Tuning a minibinder against NifW

Our target was the nitrogenase-stabilizing/protective protein NifW: MSFTNIQSKLAEFTAIEQVFEYFEVEFDSKFVEEYRLPLLKRFNGYLIMQKPEDWFAARRVLRNAYCKVQRGRLDPHTRSACRGCTSCIRR

Our starting point was this 72-residue minibinder: QKLKKLKKKIMKEIEEKAKKYSKSEEAIWEFFEEIDDSLEEFDKEEKKGGGFLLISLFIYMLQVFTKFLEKN

Computed backbone of the complex, before any changes:
């Protein structure tokens, strides 16, 4: 499997939950639905930066994006007050 | 109707602005900030009718941005 094959697989999905199910990453359905846009932005940014070459690497990218959004919901993009989180967010 | 018009608008913004932000992989974050208002509007409209177009839009962005990075 390659990054190109991963991109093609992602294009088959019509809901973000399908992405989590495909990579077998645990998620809270309410959280994913509520934060769909931040999750997609973070995941796509990490995909561009890391270009995972296999299922396991792509799963790690997805899990990292999910965790980042959970911690980063105080992120300026969500217009919440941020207490030190901006120094931890990768630019 | 409205969602399809928003999708076309965002795809056009992606094509126009991707060149500006394709000098480094980290520029993707500034690119998202540039189109964030349009993305938020699209997301709100799509939640009314379903979520299938948002993912396709992000895959398109990924493809366009990656192509410009390879050219640079």
């Amino acid at each position: 499997m390659s990054f190109t094959n991963i991109q093609s697989k992602l294009a088959e999905f019509t809901a973000i939950e399908q992405v989590f199910e495909y990579f077998e990453v645990e998620f809270d359905s309410k959280f994913v639905e509520e934060y769909r846009l931040p999750l997609l932005k973070r995941f796509n940014g990490y995909l561009i930066m890391q270009k995972p070459e296999d299922w396991f690497a792509a799963r790690r990218v997805l899990r990292n994006a999910y965790c980042k959004v959970q911690r980063g919901r105080l992120d300026p993009h969500t217009r919440s007050a941020c207490r030190g989180c901006t120094s931890c967010i990768r630019r | 109707q409205k969602l399809k018009k928003l999708k076309k608008k965002i795809m056009k913004e992606i094509e126009e602005k991707a060149k500006k932000y394709s000098k480094s992989e980290e520029a993707i974050w500034e690119f998202f900030e540039e189109i964030d208002d349009s993305l938020e509007e699209f997301d709100k409209e799509e939640k009314k009718g379903g979520g299938f177009l948002l993912i396709s839009l992000f895959i398109y962005m990924l493809q366009v941005f990656t192509k410009f990075l390879e050219k640079n």

The site was mostly helical. The binder's second and third helices lay across the target's hydrophobic L37, L40, I48 and M49, with acidic side chains meeting its R36 and K41. The third helix also reached the target's stretch from F3 to A15. All the structures and effects I describe are model predictions, untested by experiment.

The first variant carried K47R, I55M and S56K. Binder K47 had rested against target R36, and I55 against target T14, A15 and L40, while S56 had no steady partner. The predicted outcome was an improvement in binding, and all three were kept. R47 hydrogen-bonded to the backbone of target E33, despite the like charge of R36 nearby. M55 lay against target F13, T14, A15 and V19, and K56 grazed T14. Flexible methionine may have suited that loop, though the credit could not be divided.

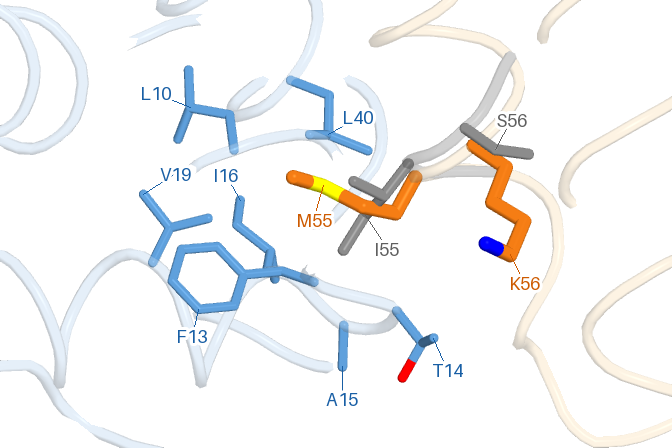
Here are I55M and S56K near target F13, T14, A15 and V19, with old side chains gray, new ones orange and target residues blue. Here and below, any dashes link polar atoms that lie close in one sampled model; the text counts only contacts that most of the models share.

Next came F32N, D43L and E46I. Binder F32 had leaned on target K41, while D43 and E46 formed salt bridges with target R36, D43 also touching L37. Predicted affinity fell sharply, and the changes were dropped. The binder could no longer be placed reliably, perhaps because it had lost both aromatic packing and charge pairing.

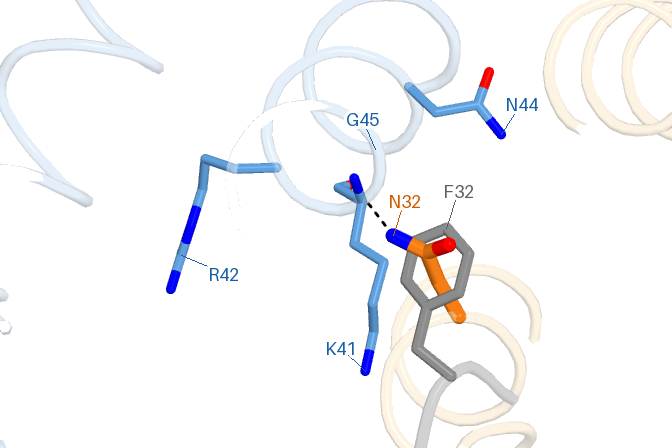
This is F32N beside target K41, R42, N44 and G45.

F58I, F65Y and L69F altered the third helix, where F58 had touched target L37, L40, K41 and N44, and the other two target I48. Together they left modelled binding about the same and were not kept. The smaller I58 retained target L40 and N44, Y65 stayed on I48, and F69 brushed K51. Gains and losses elsewhere may have balanced out.

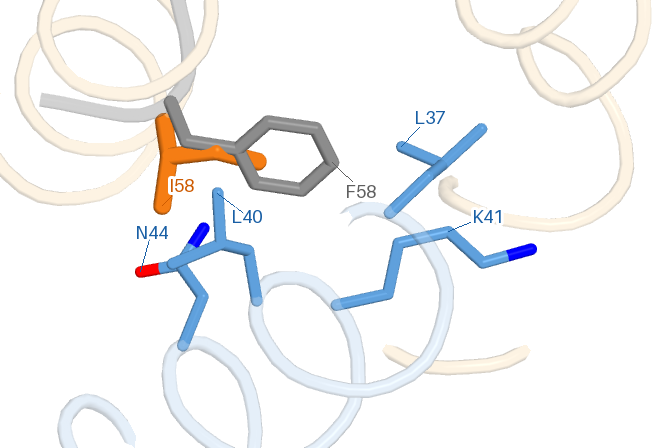
Here F58I appears with target L37, L40, K41 and N44.

E46D shortened a binder side chain that formed a salt bridge with target R36. This sequence was predicted to bind more tightly and became the best design so far. The bridge remained, while binder R47 gained packing against R36 and binder F58 a backbone hydrogen bond to target N44. Aspartate plausibly held the same charge in place with less flexibility.

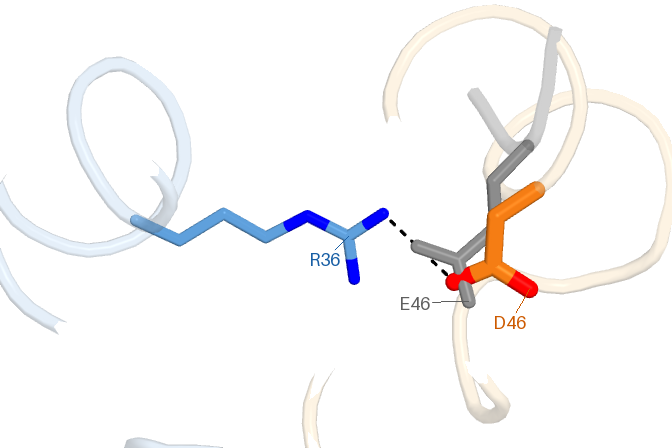
This view shows E46D and target R36.

Then came E25P and F58M. Binder E25 had touched target M49, and F58 had sat among target L37, L40, K41 and N44. The computed outcome was a large improvement, and both were carried forward. P25 covered target I48 and M49, and binder E26 and I28 gained contacts nearby. M58 kept most of the ring's partners. Proline may have steadied the start of the second helix, but this variant did not separate the two changes.

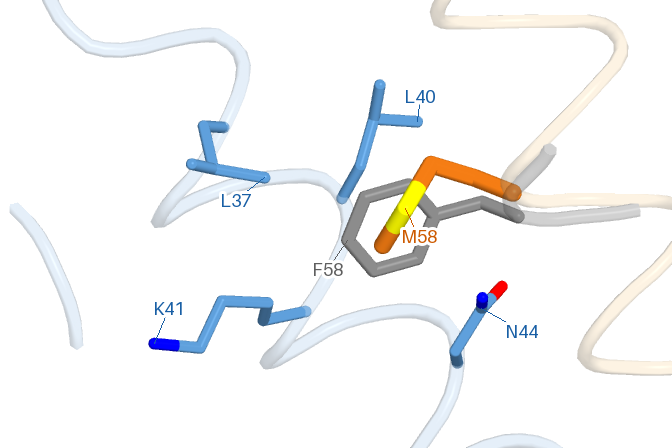
Here is F58M among target L37, L40, K41 and N44.

D46L replaced the binder's aspartate, paired with target R36, by a leucine. Expected affinity fell steeply, so D46 stayed. Leucine hardly reached R36, and binder R47 lost its packing there, as did G51 its backbone hydrogen bond. Since both glutamate and aspartate had made the bridge, the negative charge probably helped organize this whole corner.

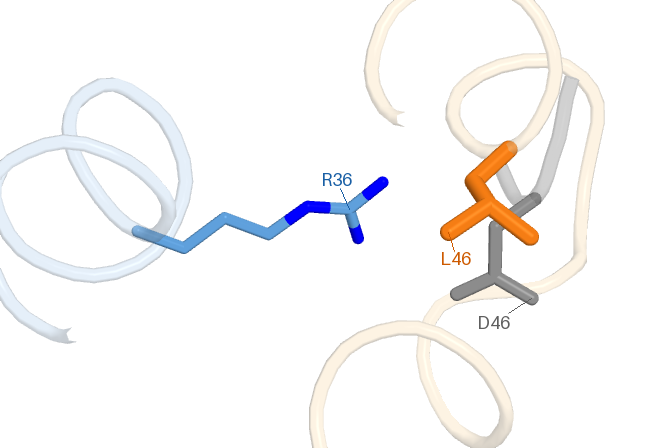
We see D46L with target R36.

Another variant combined E26H, K56R and L69Y. Binder E26 had touched target M49, K56 had hydrogen-bonded to the backbone of target A11, and L69 had skimmed target I48 and K51. The combination reduced predicted binding and was set aside. H26 and R56 kept those partners and Y69 packed more fully, but binder P25, F32 and M58 lost contacts. The larger side chains may have shifted the helices.

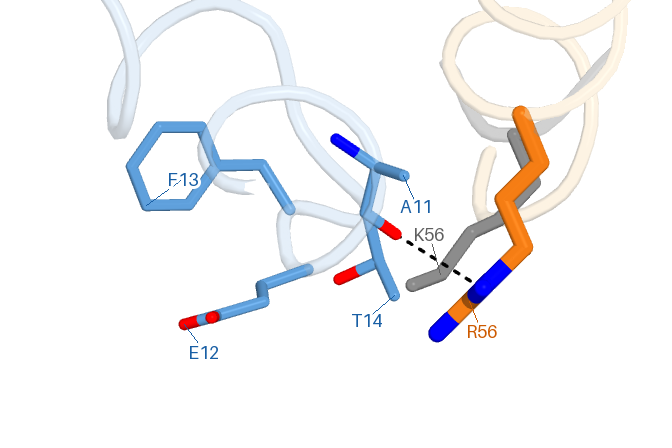
This is K56R beside target A11, E12, F13 and T14.

K5R and E33D changed two binder residues with no lasting target contact. The resulting sequence was modelled to bind about as tightly as before and was not adopted. R5 remained out of contact, while D33 formed a salt bridge with target R91. Charge pairs exposed to water often add little, which may have applied here.

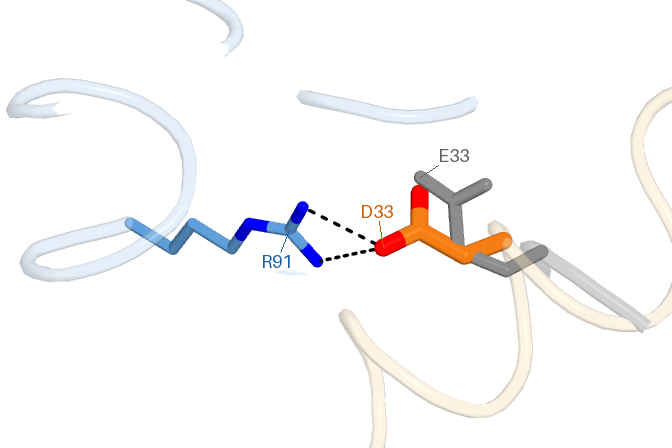
Here the binder's E33D appears with target R91.

Now consider D43W, L62W and T66L. Binder D43 had paired with target R36 and touched L37, L62 had met target Q7, L47 and I48, and T66 had grazed target F3, Q7 and I48. The predicted result was a large decline, and none was kept. W43 spread across target E34 to P38, W62 added target F3 and L10, and L66 lay against F3 and I48. But the salt bridges from binder positions 43 and 46 were gone, and extra bulk apparently could not make up for them.

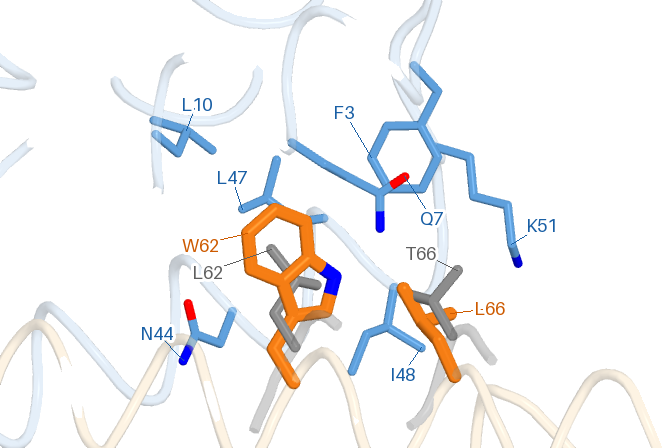
These are L62W and T66L near target F3, Q7, L10, L47 and I48.

P25L and M58Q followed. Binder P25 had covered target I48 and M49, and M58 target L37, L40 and K41. Computed affinity dropped a long way, and both were discarded. L25 made only glancing contact with target I48 and K51. Q58 added a hydrogen bond to target N44 but gave up L37 and K41. Losing proline, putting an amide on a hydrophobic patch, or both could have been responsible.

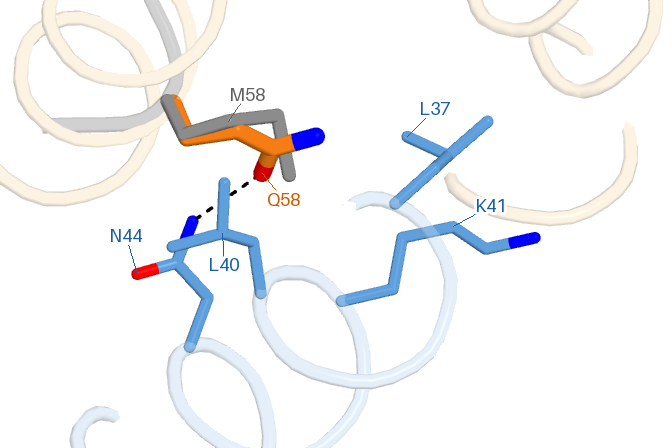
This view shows M58Q with target L37, L40, K41 and N44.

The next changes were F52L, L54F and Q63F. Binder F52 had brushed target T14, L54 had rested on target R36, L37 and L40, and Q63 had skimmed target Q7 and A11. They made little difference to predicted binding and were left behind. L52 and F54 kept the same partners, and F63 settled against target Q7. Binder L39 and M58 lost target L37, possibly offsetting that gain.

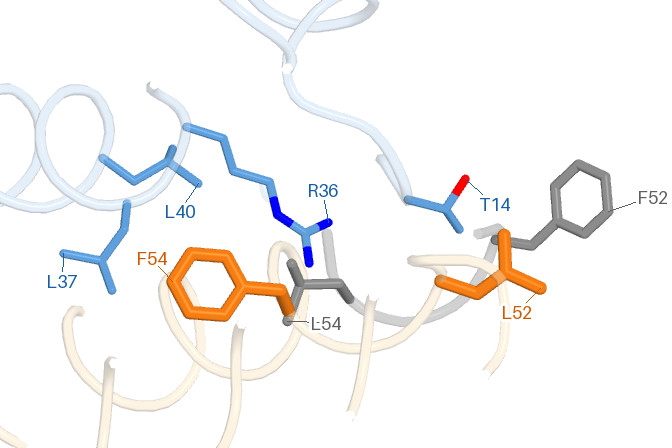
Here are L54F and F52L with target T14, R36, L37 and L40.

L62Y came alone, at the binder leucine touching target Q7, L47 and I48. This sequence was predicted to bind more loosely, so leucine stayed. Tyrosine kept those partners and added target F3, while binder F32 lost target N44. Together with the earlier tryptophan variant, this suggested that large rings fitted poorly here, even when they touched more.

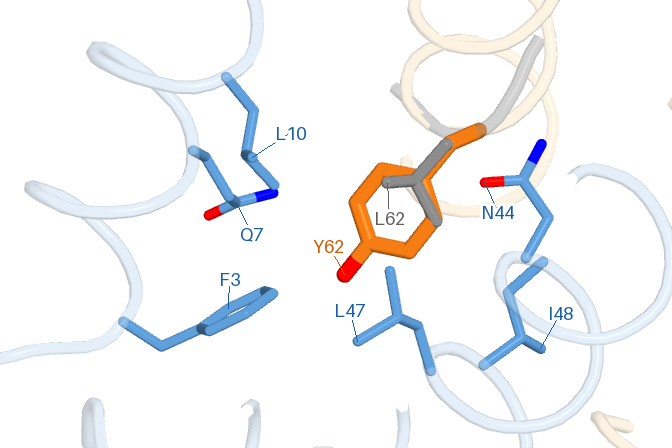
We see L62Y among target F3, Q7, L47 and I48.

Then we come to R47L and M55E. Binder R47 had hydrogen-bonded to the backbone of target E33 and E34, and M55 had lain against target F13 to A15, V19 and L40. The modelled outcome was a severe decline, and neither was retained. L47 still touched target R36 but could not make those bonds. E55 bonded to the backbone of target I16 and paired with R36, leaving F13, T14 and V19. The lost bonds, or a charge amid hydrophobic neighbours, may have outweighed the gains.

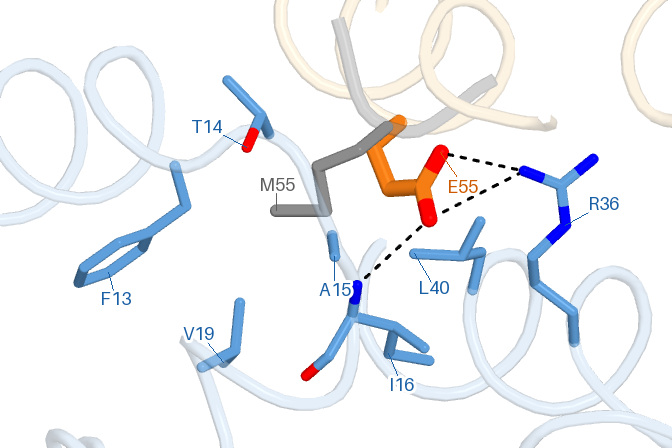
This is M55E near target A15, I16, V19, R36 and L40.

I59T, Q63I and T66V ran along the binder's third helix. I59 had touched target L10 and A11, while Q63 and T66 had only light contacts around target Q7. Predicted affinity rose, making this the best design so far. T59 kept the same partners, I63 still only grazed Q7, and V66 packed against target F3 and Q7. Swapping threonine's hydroxyl for a methyl may have suited F3, although that change was not isolated.

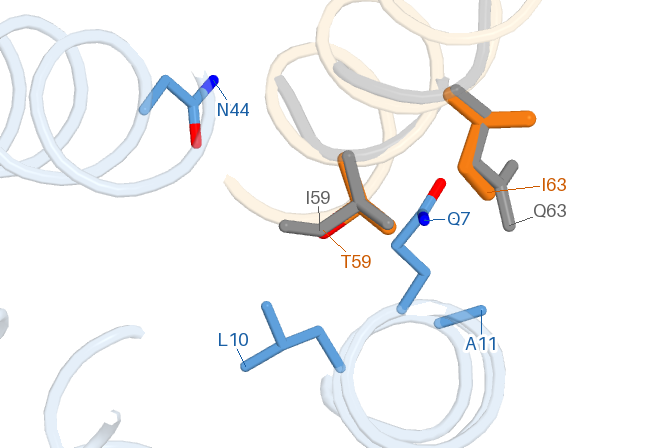
Here are I59T and Q63I with target Q7, L10, A11 and N44.

G51N changed a binder loop glycine whose backbone hydrogen-bonded to target R36. It did not appreciably alter expected binding, and glycine stayed. Asparagine both hydrogen-bonded to R36 and leaned on it, perhaps exchanging one interaction for another of similar worth.

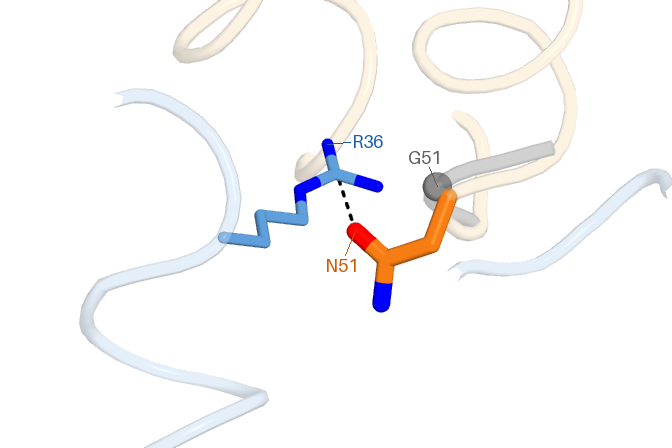
This view shows G51N and target R36.

E40D and D43P involved two binder residues touching target L37, with D43 also bridging to target R36. The sequence was predicted to bind far more loosely and was rejected. Neither new residue held a contact, and binder D46 lost its salt bridge too. Proline inside a helix interrupts backbone hydrogen bonding, so it may have distorted this segment as well as removing a charge.

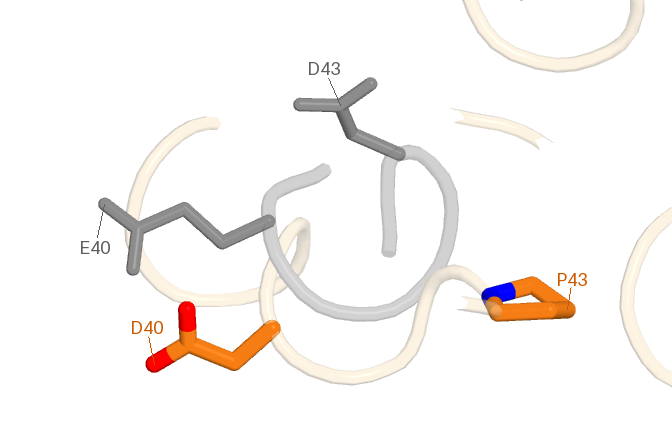
Here are D43P and E40D, with the earlier binder laid onto the new pose.

D36Y, L39M and D43W came together. Binder D36 had paired with target K41, L39 had touched target L37 and K41, and D43 had paired with target R36. These changes greatly reduced computed binding and were not kept. No dependable arrangement of the complex emerged, so the new contacts were unknown. Replacing acids with bulky rings opposite positive charges was a plausible cause.

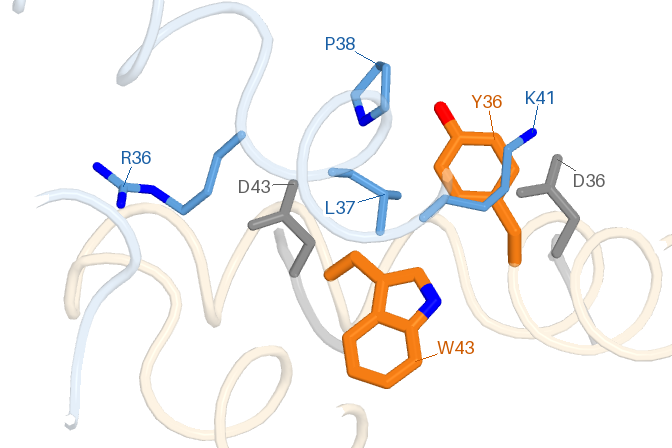
These are D36Y and D43W with target R36, L37, P38 and K41.

M58F restored the binder's original phenylalanine where methionine had touched target L37, L40 and K41. The sequence was predicted to bind about as tightly, and M58 stayed. The ring kept those partners and added packing against target N44. Either hydrophobic residue seemed to serve, hinting that E25P mattered more in the earlier joint gain, though the surrounding sequence had since changed.

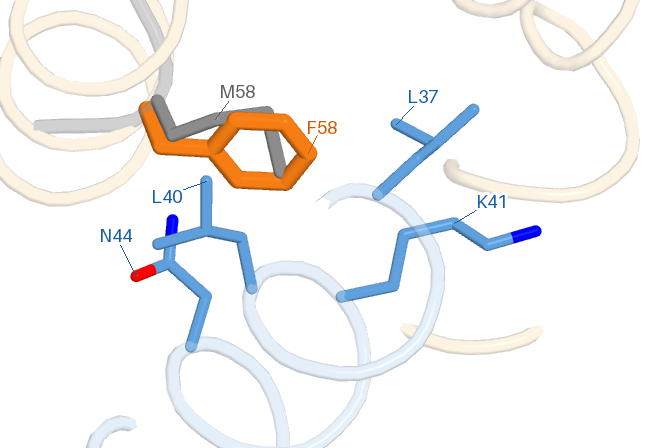
We see M58F among target L37, L40, K41 and N44.

The best design overall carried E25P, E46D, K47R, I55M, S56K, F58M, I59T, Q63I and T66V. Its interface was confidently modelled, and its predicted binding was far better than at the start.

Here is its sequence: QKLKKLKKKIMKEIEEKAKKYSKSPEAIWEFFEEIDDSLEEFDKEDRKGGGFLLMKLMTYMLIVFVKFLEKN

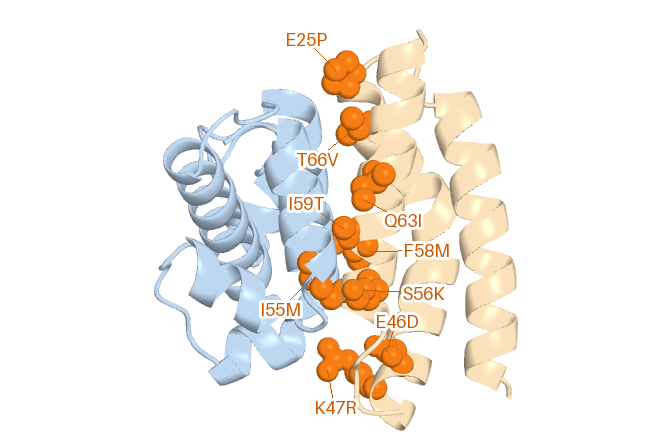
This is the whole final complex, with the target pale blue, the binder pale orange and the side chains that differ from the start as orange spheres.

So what did NifW want from a binder? The predictions favored acids at binder positions 43 and 46 facing target R36, with aspartate preferred at 46. The best design also paired binder D36 with target K41 and used R47 and K56 to reach the target's backbone, though none of these three was changed alone.

Beside those charges, the predictions favored hydrophobic cover for target L37 and L40, with leucine or phenylalanine at binder position 54 and methionine or phenylalanine at 58. They preferred leucine at 62, against target L47 and I48. As parts of combined changes, they also favored binder P25 against target I48 and M49, M55 against the target's F13 to A15 loop, and V66 against target F3.

They went against a hydrophobic replacement for binder D46, large rings at 62, and the combinations that put glutamate at 55 or glutamine at 58. Every variant that replaced D43 fared far worse, always in company with other changes. On this target, the predictions favored keeping the charge pairs and a close fit over simply adding bulk.